Mutational analysis of a minibinder against a Roseobacteraceae thioesterase domain-containing protein

The target was a thioesterase domain-containing protein from Roseobacteraceae.

Target sequence: MNLYFRLFWTLLRAFWLPKLTLTAQLEREFRVLPNDIDVNLHMNNGRYLTIADLMIVEFFARTGFLKTLIRNRWKPVLGGSIITYRRQLKLGEKYKVRYHWIGSDARWNYLAFKFIGSDGRLSASGYCKGAAVSRMGLVTIVDAFAAWGTSIPDVMLPDAVLHWKECEADLLI

Starting binder sequence: MSEEDIAELEEAFDEIARLFAAEFQEKLKENPDADLVELMKDIYRRIYPFMFRTFRKALEKLKNQ

Predicted starting complex, target first:
């Protein structure tokens, strides 16, 4: 199964599944395919982020944010990601991906993801951040949530995200 | 499409995925010097009809709702 087939099935399934709230925990099972591996017969490190994007697509579709993007002619953008790897996923191994929104600042939504191997142990963990972009530039979180019709939860970002933000400032100079 | 229908299709897609991975591993074991890209293509060509039929079942269930 190629990535386009996985993407299309993700969208089709999301059309019929129950809607999600912003704070929902999303979990999906996958299997490591021959087209996911590198030469050492383990899941390619970059493929983890591609699989995580399937979770983002399902989340947007099931929360109604995808409709908000289309209606306003906004484009989703990924502002950055971090990922750390603990255990490789072998060819043919069944694994789970967990995904949820963890908060926002003025410009970005932050989301956490985890890859859990067949043995129940952590394979990889990370964060990503995203926003909408209009013809006028980056859509603020206040404006995005207003258009979506959802109130912004009052949550504190984890210390790890705050440290990541500091690291990014240095990286981009 | 019901949640039971979705679960049934997920199981069918996973079984296809399991068979793809298993056949790849078996063929590589039989011929460790196999061209990995050509091996993947050959197995994929055989699996693709099952993927397409499983997907068509999903569309038929949409049509009946």
């Amino acid at each position: 199964m190629n990535l386009y087939f996985r993407l299309f099935w993700t969208l089709l399934r999301a059309f019929w599944l129950p809607k999600l709230t912003l704070t929902a925990q999303l979990e999906r099972e996958f299997r490591v395919l021959p087209n996911d591996i590198d030469v050492n017969l383990h899941m390619n490190n970059g493929r983890y982020l591609t699989i995580a994007d399937l979770m983002i697509v399902e989340f947007f579709a099931r929360t109604g944010f995808l409709k908000t993007l289309i209606r306003n002619r906004w484009k989703p953008v990924l502002g950055g990601s971090i990922i750390t790897y603990r255990r490789q996923l072998k060819l043919g191994e069944k694994y789970k991906v967990r995904y949820h929104w963890i908060g926002s600042d003025a410009r970005w939504n932050y989301l956490a993801f985890k890859f859990i191997g067949s043995d129940g142990r952590l394979s990889a963990s990370g964060y990503c951040k995203g926003a909408a972009v209009s013809r006028m530039g980056l859509v603020t979180i206040v404006d995005a949530f207003a258009a979506w019709g959802t109130s912004i939860p009052d949550v504190m970002l984890p210390d790890a995200v705050l440290h990541w933000k500091e690291c990014e400032a240095d990286l981009l100079i | 499409m019901s949640e039971e229908d979705i679960a049934e299709l997920e199981e069918a897609f996973d079984e296809i995925a399991r068979l793809f991975a298993a056949e790849f591993q078996e063929k590589l074991k039989e011929n460790p010097d196999a061209d990995l890209v050509e091996l993947m293509k050959d197995i994929y060509r055989r699996i693709y009809p099952f993927m397409f039929r499983t997907f068509r079942k999903a569309l038929e269930k949409l049509k009946n709702q």

All structures, and every verdict on whether a mutation strengthened, weakened or maintained binding, came from computation rather than measurement.

(1) The first design introduced M1Y into the starting binder, which served as the initial template. Binder M1 lay in the N-terminal loop, against target W16. The mutation was expected to reduce affinity and was discarded. The variant could not be placed reliably on the target, so it remained unclear why an aromatic ring served less well than the flexible methionine.

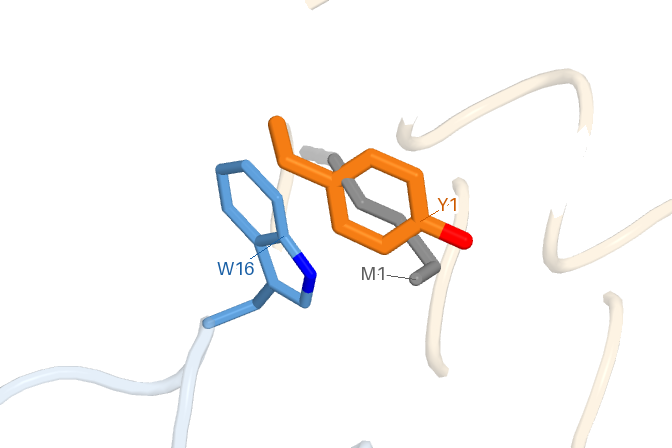
Binder mutation M1Y beside target W16, with the old side chain in gray, the new one in orange and the target residue in blue. The close-ups each come from a single predicted structure, whose polar contacts are dashed; the description keeps to bonds found in a majority of the models.

(2) D14T and M51F were made together. In helix 1, binder D14 formed salt bridges with target R31 and K94, while M51 in helix 2 rested on target M1 and F5. The modelled interaction became much weaker, and the template was kept. No dependable binding orientation emerged. Loss of the charge pairing or crowding by the rigid ring could have been responsible, but the two were not separated.

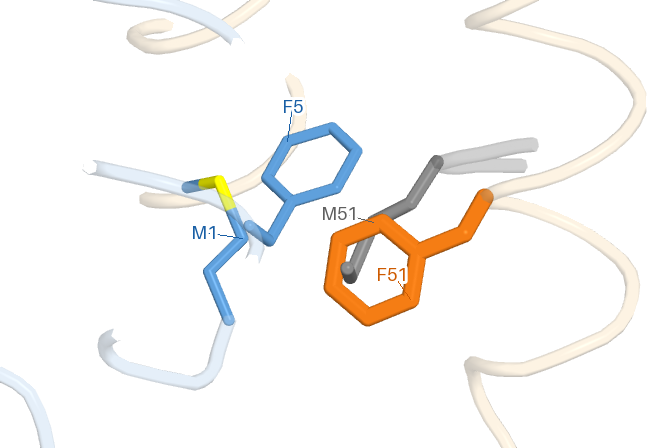
Binder mutation M51F near target M1 and F5, with the variant superimposed on the template's pose.

(3) This design combined E10F and A21V in helix 1. Binder E10 lay against target W9, hydrogen-bonded to it and paired with target R13; A21 only grazed target V32, P34, L91 and G92. Predicted affinity fell, and the pair was set aside. The new contacts could not be assigned with confidence. Phenylalanine can supply neither polar interaction of the glutamate, which offered a plausible, though unisolated, cause.

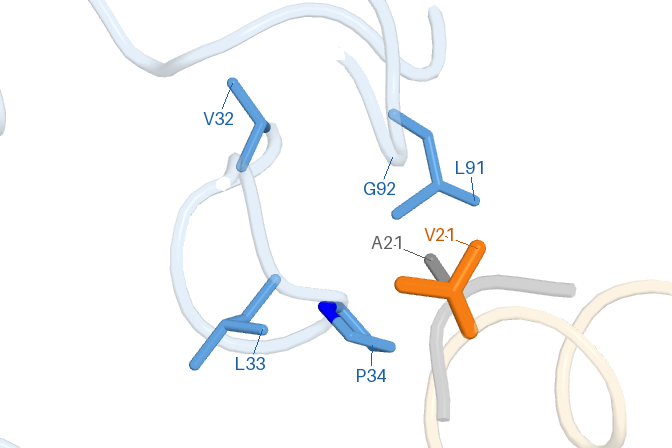
Binder mutation A21V among target V32, L33, P34, L91 and G92.

(4) M40A shortened a helix 2 side chain that contacted target P34 and N35. The mutation was expected to enhance affinity, and this design became the template. A40 made only marginal contact with target P34, but binder E3 now met target P18 and binder A21 met target L91. Removing bulk may have let the binder settle more closely elsewhere along the interface.

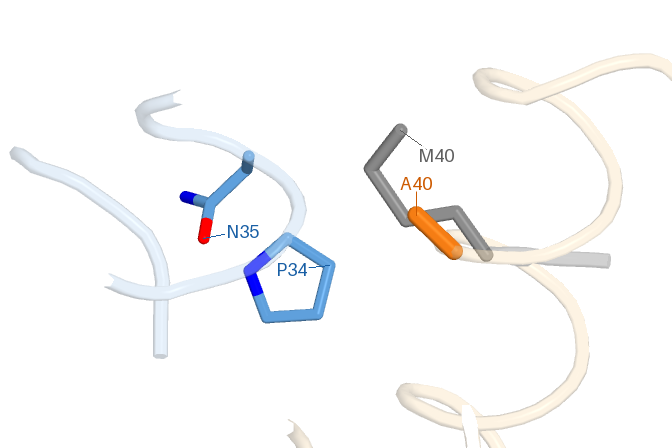
Binder mutation M40A with target P34 and N35.

(5) F13P replaced a helix 1 residue whose ring lay against target F5 and W9. A large loss of affinity was predicted, so F13 was retained. The model gave no trustworthy arrangement of the complex. Proline lacks both the aromatic surface and the backbone amide hydrogen used within a helix, and it probably distorted helix 1 as well as removing hydrophobic contact.

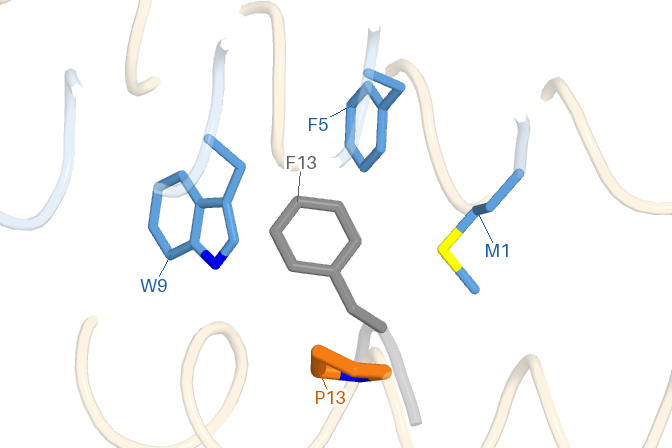
Binder mutation F13P near target M1, F5 and W9, with the variant superimposed on the template's pose.

(6) L59F altered a residue late in helix 2 that touched target L12. The modelled interaction stayed about as strong, and the template was unchanged. F59 had no persistent partner on the target. Binder A40 gained contact with target P34, while binder I6 lost contact with target W16. These shifts may have offset one another, or the leucine contact may have contributed little.

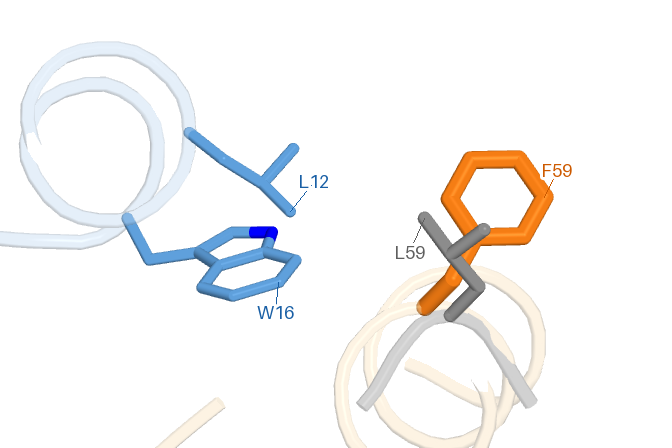
Binder mutation L59F with target L12 and W16.

(7) In the next design, M51L exchanged the helix 2 methionine that sat against target M1 and F5. The modelled interaction grew stronger, and the mutation joined M40A in the template. L51 kept both partners; binder A40 gained contact with target P34, and binder E3 lost contact with target P18. Leucine, having fewer rotatable bonds, may have covered the same hydrophobic patch at a lower cost in flexibility.

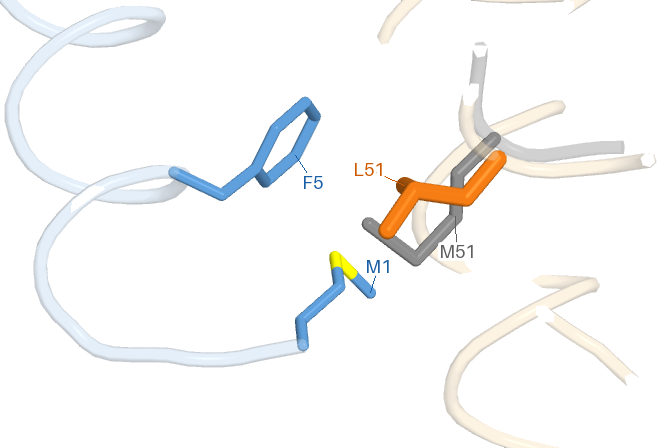
Binder mutation M51L with target M1 and F5.

(8) Q25L and F55I changed one residue in each helix. Binder Q25 touched target L91 and hydrogen-bonded to its backbone, and F55 contacted target F5 and F8. Together the mutations were expected to reduce affinity, and neither was adopted. I55 preserved both contacts, whereas L25 lost the hydrogen bond and merely brushed target L41 and L91. Binder L36 also parted from target L41. The contacts suggested position 25 as the likelier source of the loss.

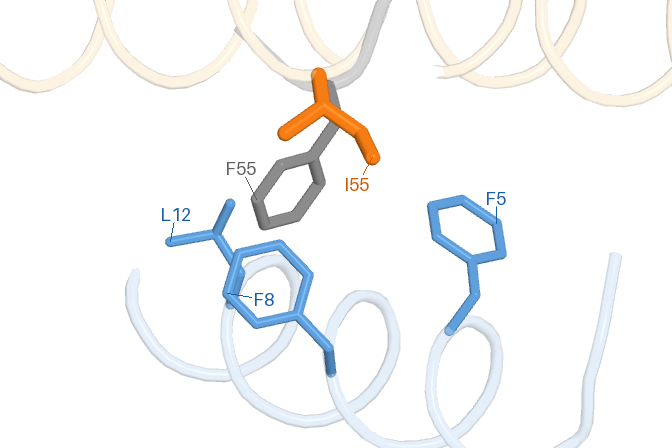
Binder mutation F55I with target F5, F8 and L12.

(9) A21S was paired with K29E, both in helix 1. Binder A21 lay against target L91, while K29 had no consistent target contact. Computed affinity declined, leaving the template as it was. S21 still touched target L91 and added a hydrogen bond to the backbone of target V32, but binder L36 and A40 lost their respective contacts with target L41 and P34. The new bond may not have repaid the cost of burying a hydroxyl, although an effect of the charge reversal could not be excluded.

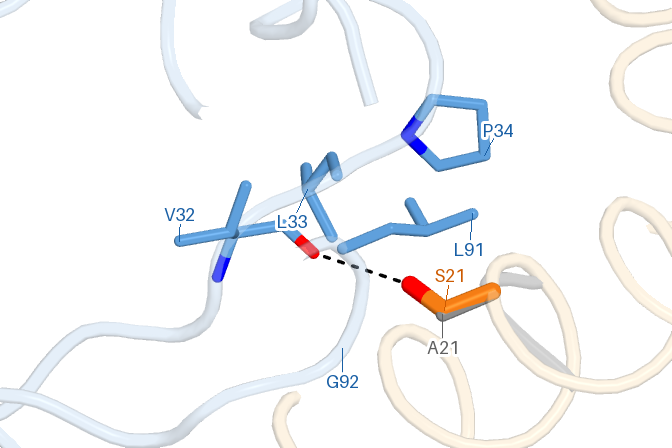
Binder mutation A21S among target V32, L33, P34, L91 and G92.

(10) A17V enlarged a helix 1 residue that sat against target R31. This mutation was expected to reduce affinity sharply and was not carried forward. No reliable bound structure was obtained. The alanine probably occupied a tight space where the helix approached the target, leaving too little room for a branched side chain.

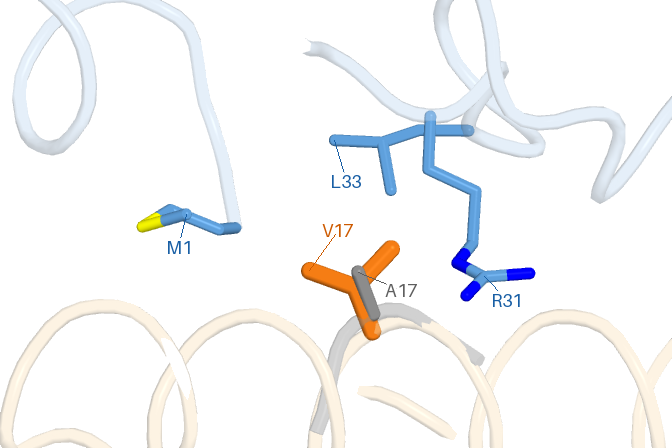
Binder mutation A17V with target M1, R31 and L33.

(11) F55V was made at the helix 2 position that contacted target F5 and F8. Predicted affinity was essentially unchanged, and the template kept F55. V55 reached both target rings, suggesting that a smaller hydrophobic side chain sufficed here. This tolerance also supported the inference that Q25L had caused the decline in design 8.

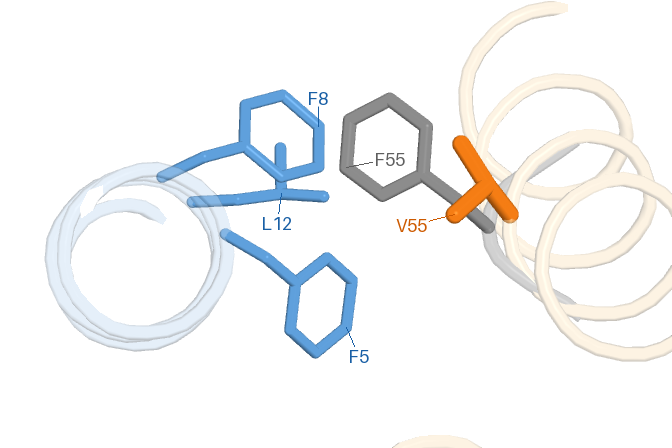
Binder mutation F55V with target F5, F8 and L12.

(12) This design carried F20M in helix 1 and Y44D in helix 2. Binder F20 contacted target L33 and P34, and Y44 lay on target M1. The pair strengthened the modelled interaction, and both mutations entered the template. M20 touched target M1 and P34, while D44 stayed against target M1 and hydrogen-bonded to the backbone of target M1 and N2. Binder E3 and I6 gained contacts with target P18 and W9, respectively, and binder E10 formed a salt bridge with target R28. The hydrogen bond from binder Q25 to target L91 was lost, as was the contact of binder L36 with target L41. A carboxylate plausibly suited the backbone donors at the start of the target chain, but neither mutation was tested alone.

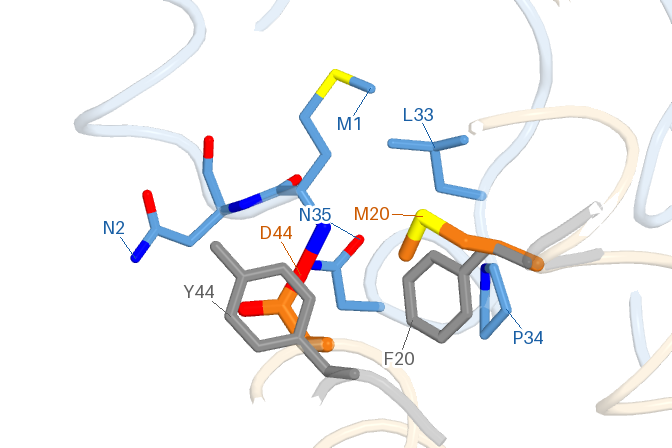
Binder mutations F20M and Y44D with target M1, N2, L33, P34 and N35.

(13) A21V was combined with L62Y. Binder A21 touched target L91, whereas L62, near the end of helix 2, had no stable target contact. The combination was expected to enhance affinity and became the template. V21 reached target G92 as well as L91, and Y62 found no steady partner. Binder D44 and L59 gained contacts with target N2 and W16, respectively; at target R31, binder A17 lost its contact and the like-charged binder R18 came close. Valine may have filled the space beside target L91 better, though a contribution from Y62 remained possible. The result also pointed to E10F as the likelier liability in design 3.

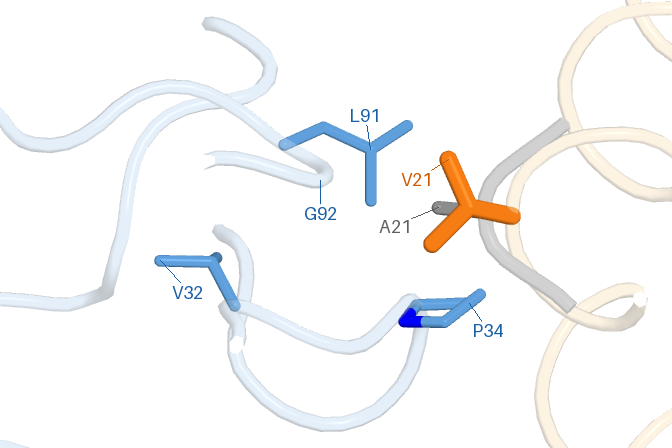
Binder mutation A21V with target V32, P34, L91 and G92.

(14) F24E placed a charge at a helix 1 position whose ring contacted target P34, I37 and L91. The modelled interaction weakened, and F24 was kept. E24 still touched target P34 and L91 but no longer reached I37, and binder A40 lost contact with target N35. This nonpolar patch probably offered a carboxylate little in return for shedding its water.

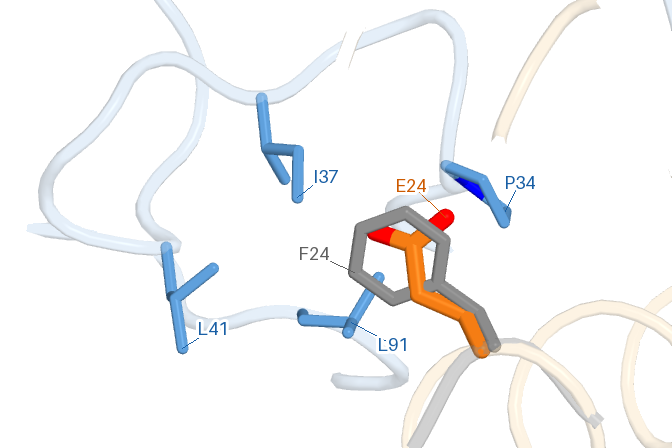
Binder mutation F24E with target P34, I37, L41 and L91.

(15) Y48F removed the hydroxyl from a helix 2 residue that only skimmed target N2 and F5. No appreciable change in affinity was predicted, and the mutation was not adopted. F48 retained just a glancing contact with target F5, so the hydroxyl appeared to contribute little.

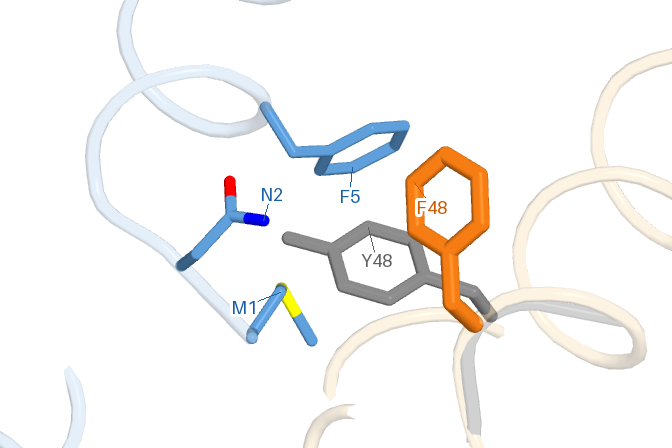
Binder mutation Y48F with target M1, N2 and F5.

(16) F13V and A17E were introduced one turn apart in helix 1. Binder F13 rested on target F5 and W9, and A17 lightly touched target M1, R31 and L33. Lower affinity was expected for this design, so the template stood. V13 contacted only target F5, and E17 lay against target L33 without forming a salt bridge to R31. Binder E10 and F55 gained packing with target R13 and F5, respectively, and binder D44 hydrogen-bonded to target N35. However, binder E3 lost target L17, and binder M20 lost target M1 and P34. Reduced aromatic contact, added bulk at position 17, or both may have shifted the binder unfavorably.

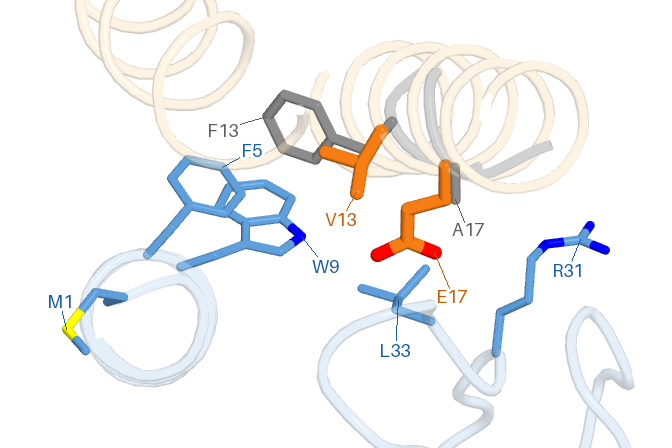
Binder mutations F13V and A17E with target M1, F5, W9, R31 and L33.

(17) V21M lengthened the helix 1 side chain that contacted target L91 and G92. The modelled interaction became weaker, and valine was retained. M21 had the same partners, but binder A40 lost contact with target N35. The local contacts did not explain the result; the longer chain may have held the neighboring part of the binder away from the target.

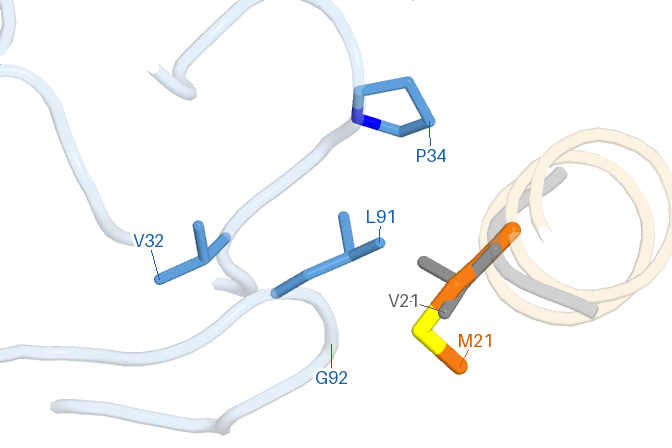
Binder mutation V21M with target V32, P34, L91 and G92.

Design 13 was the best overall, carrying F20M, A21V, M40A, Y44D, M51L and L62Y. Its interface was modelled with confidence, and its predicted interaction was much stronger than that of the starting binder.

Final binder sequence: MSEEDIAELEEAFDEIARLMVAEFQEKLKENPDADLVELAKDIDRRIYPFLFRTFRKALEKYKNQ

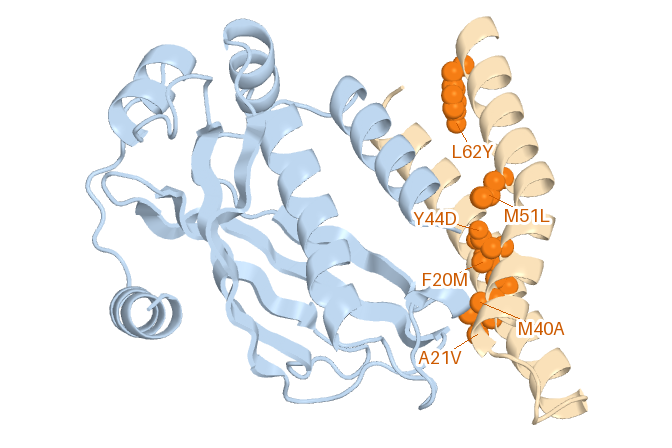
The final complex, with the target in pale blue, the binder in pale orange and the side chains that differ from the start as orange spheres.

Taken together, the predictions favored hydrophobic coverage of two target regions. Around target M1, F5, F8 and W9, they favored phenylalanine at binder position 13 and leucine at 51, while position 55 accepted phenylalanine or valine. Around target P34, I37 and L91, they favored phenylalanine over glutamate at binder position 24, alanine over methionine at 40, and a compact nonpolar residue such as valine at 21. Acidic binder residues supplied the polar contacts in the preferred model: E10 with target W9, R13 and R28, D14 with target R31, and D44, introduced alongside M20, with the backbone of target M1 and N2. Each of these acidic positions was mutated only as part of a pair, so their individual importance remained an inference.

The predictions disfavored proline at binder position 13, enlargement of the alanine at 17, a long side chain at 21 and tyrosine at 1, and were indifferent to phenylalanine at 48 or 59. In general, they favored side chains sized to the available space, and neither extra bulk nor an added hydrogen bond ensured a stronger modelled interaction.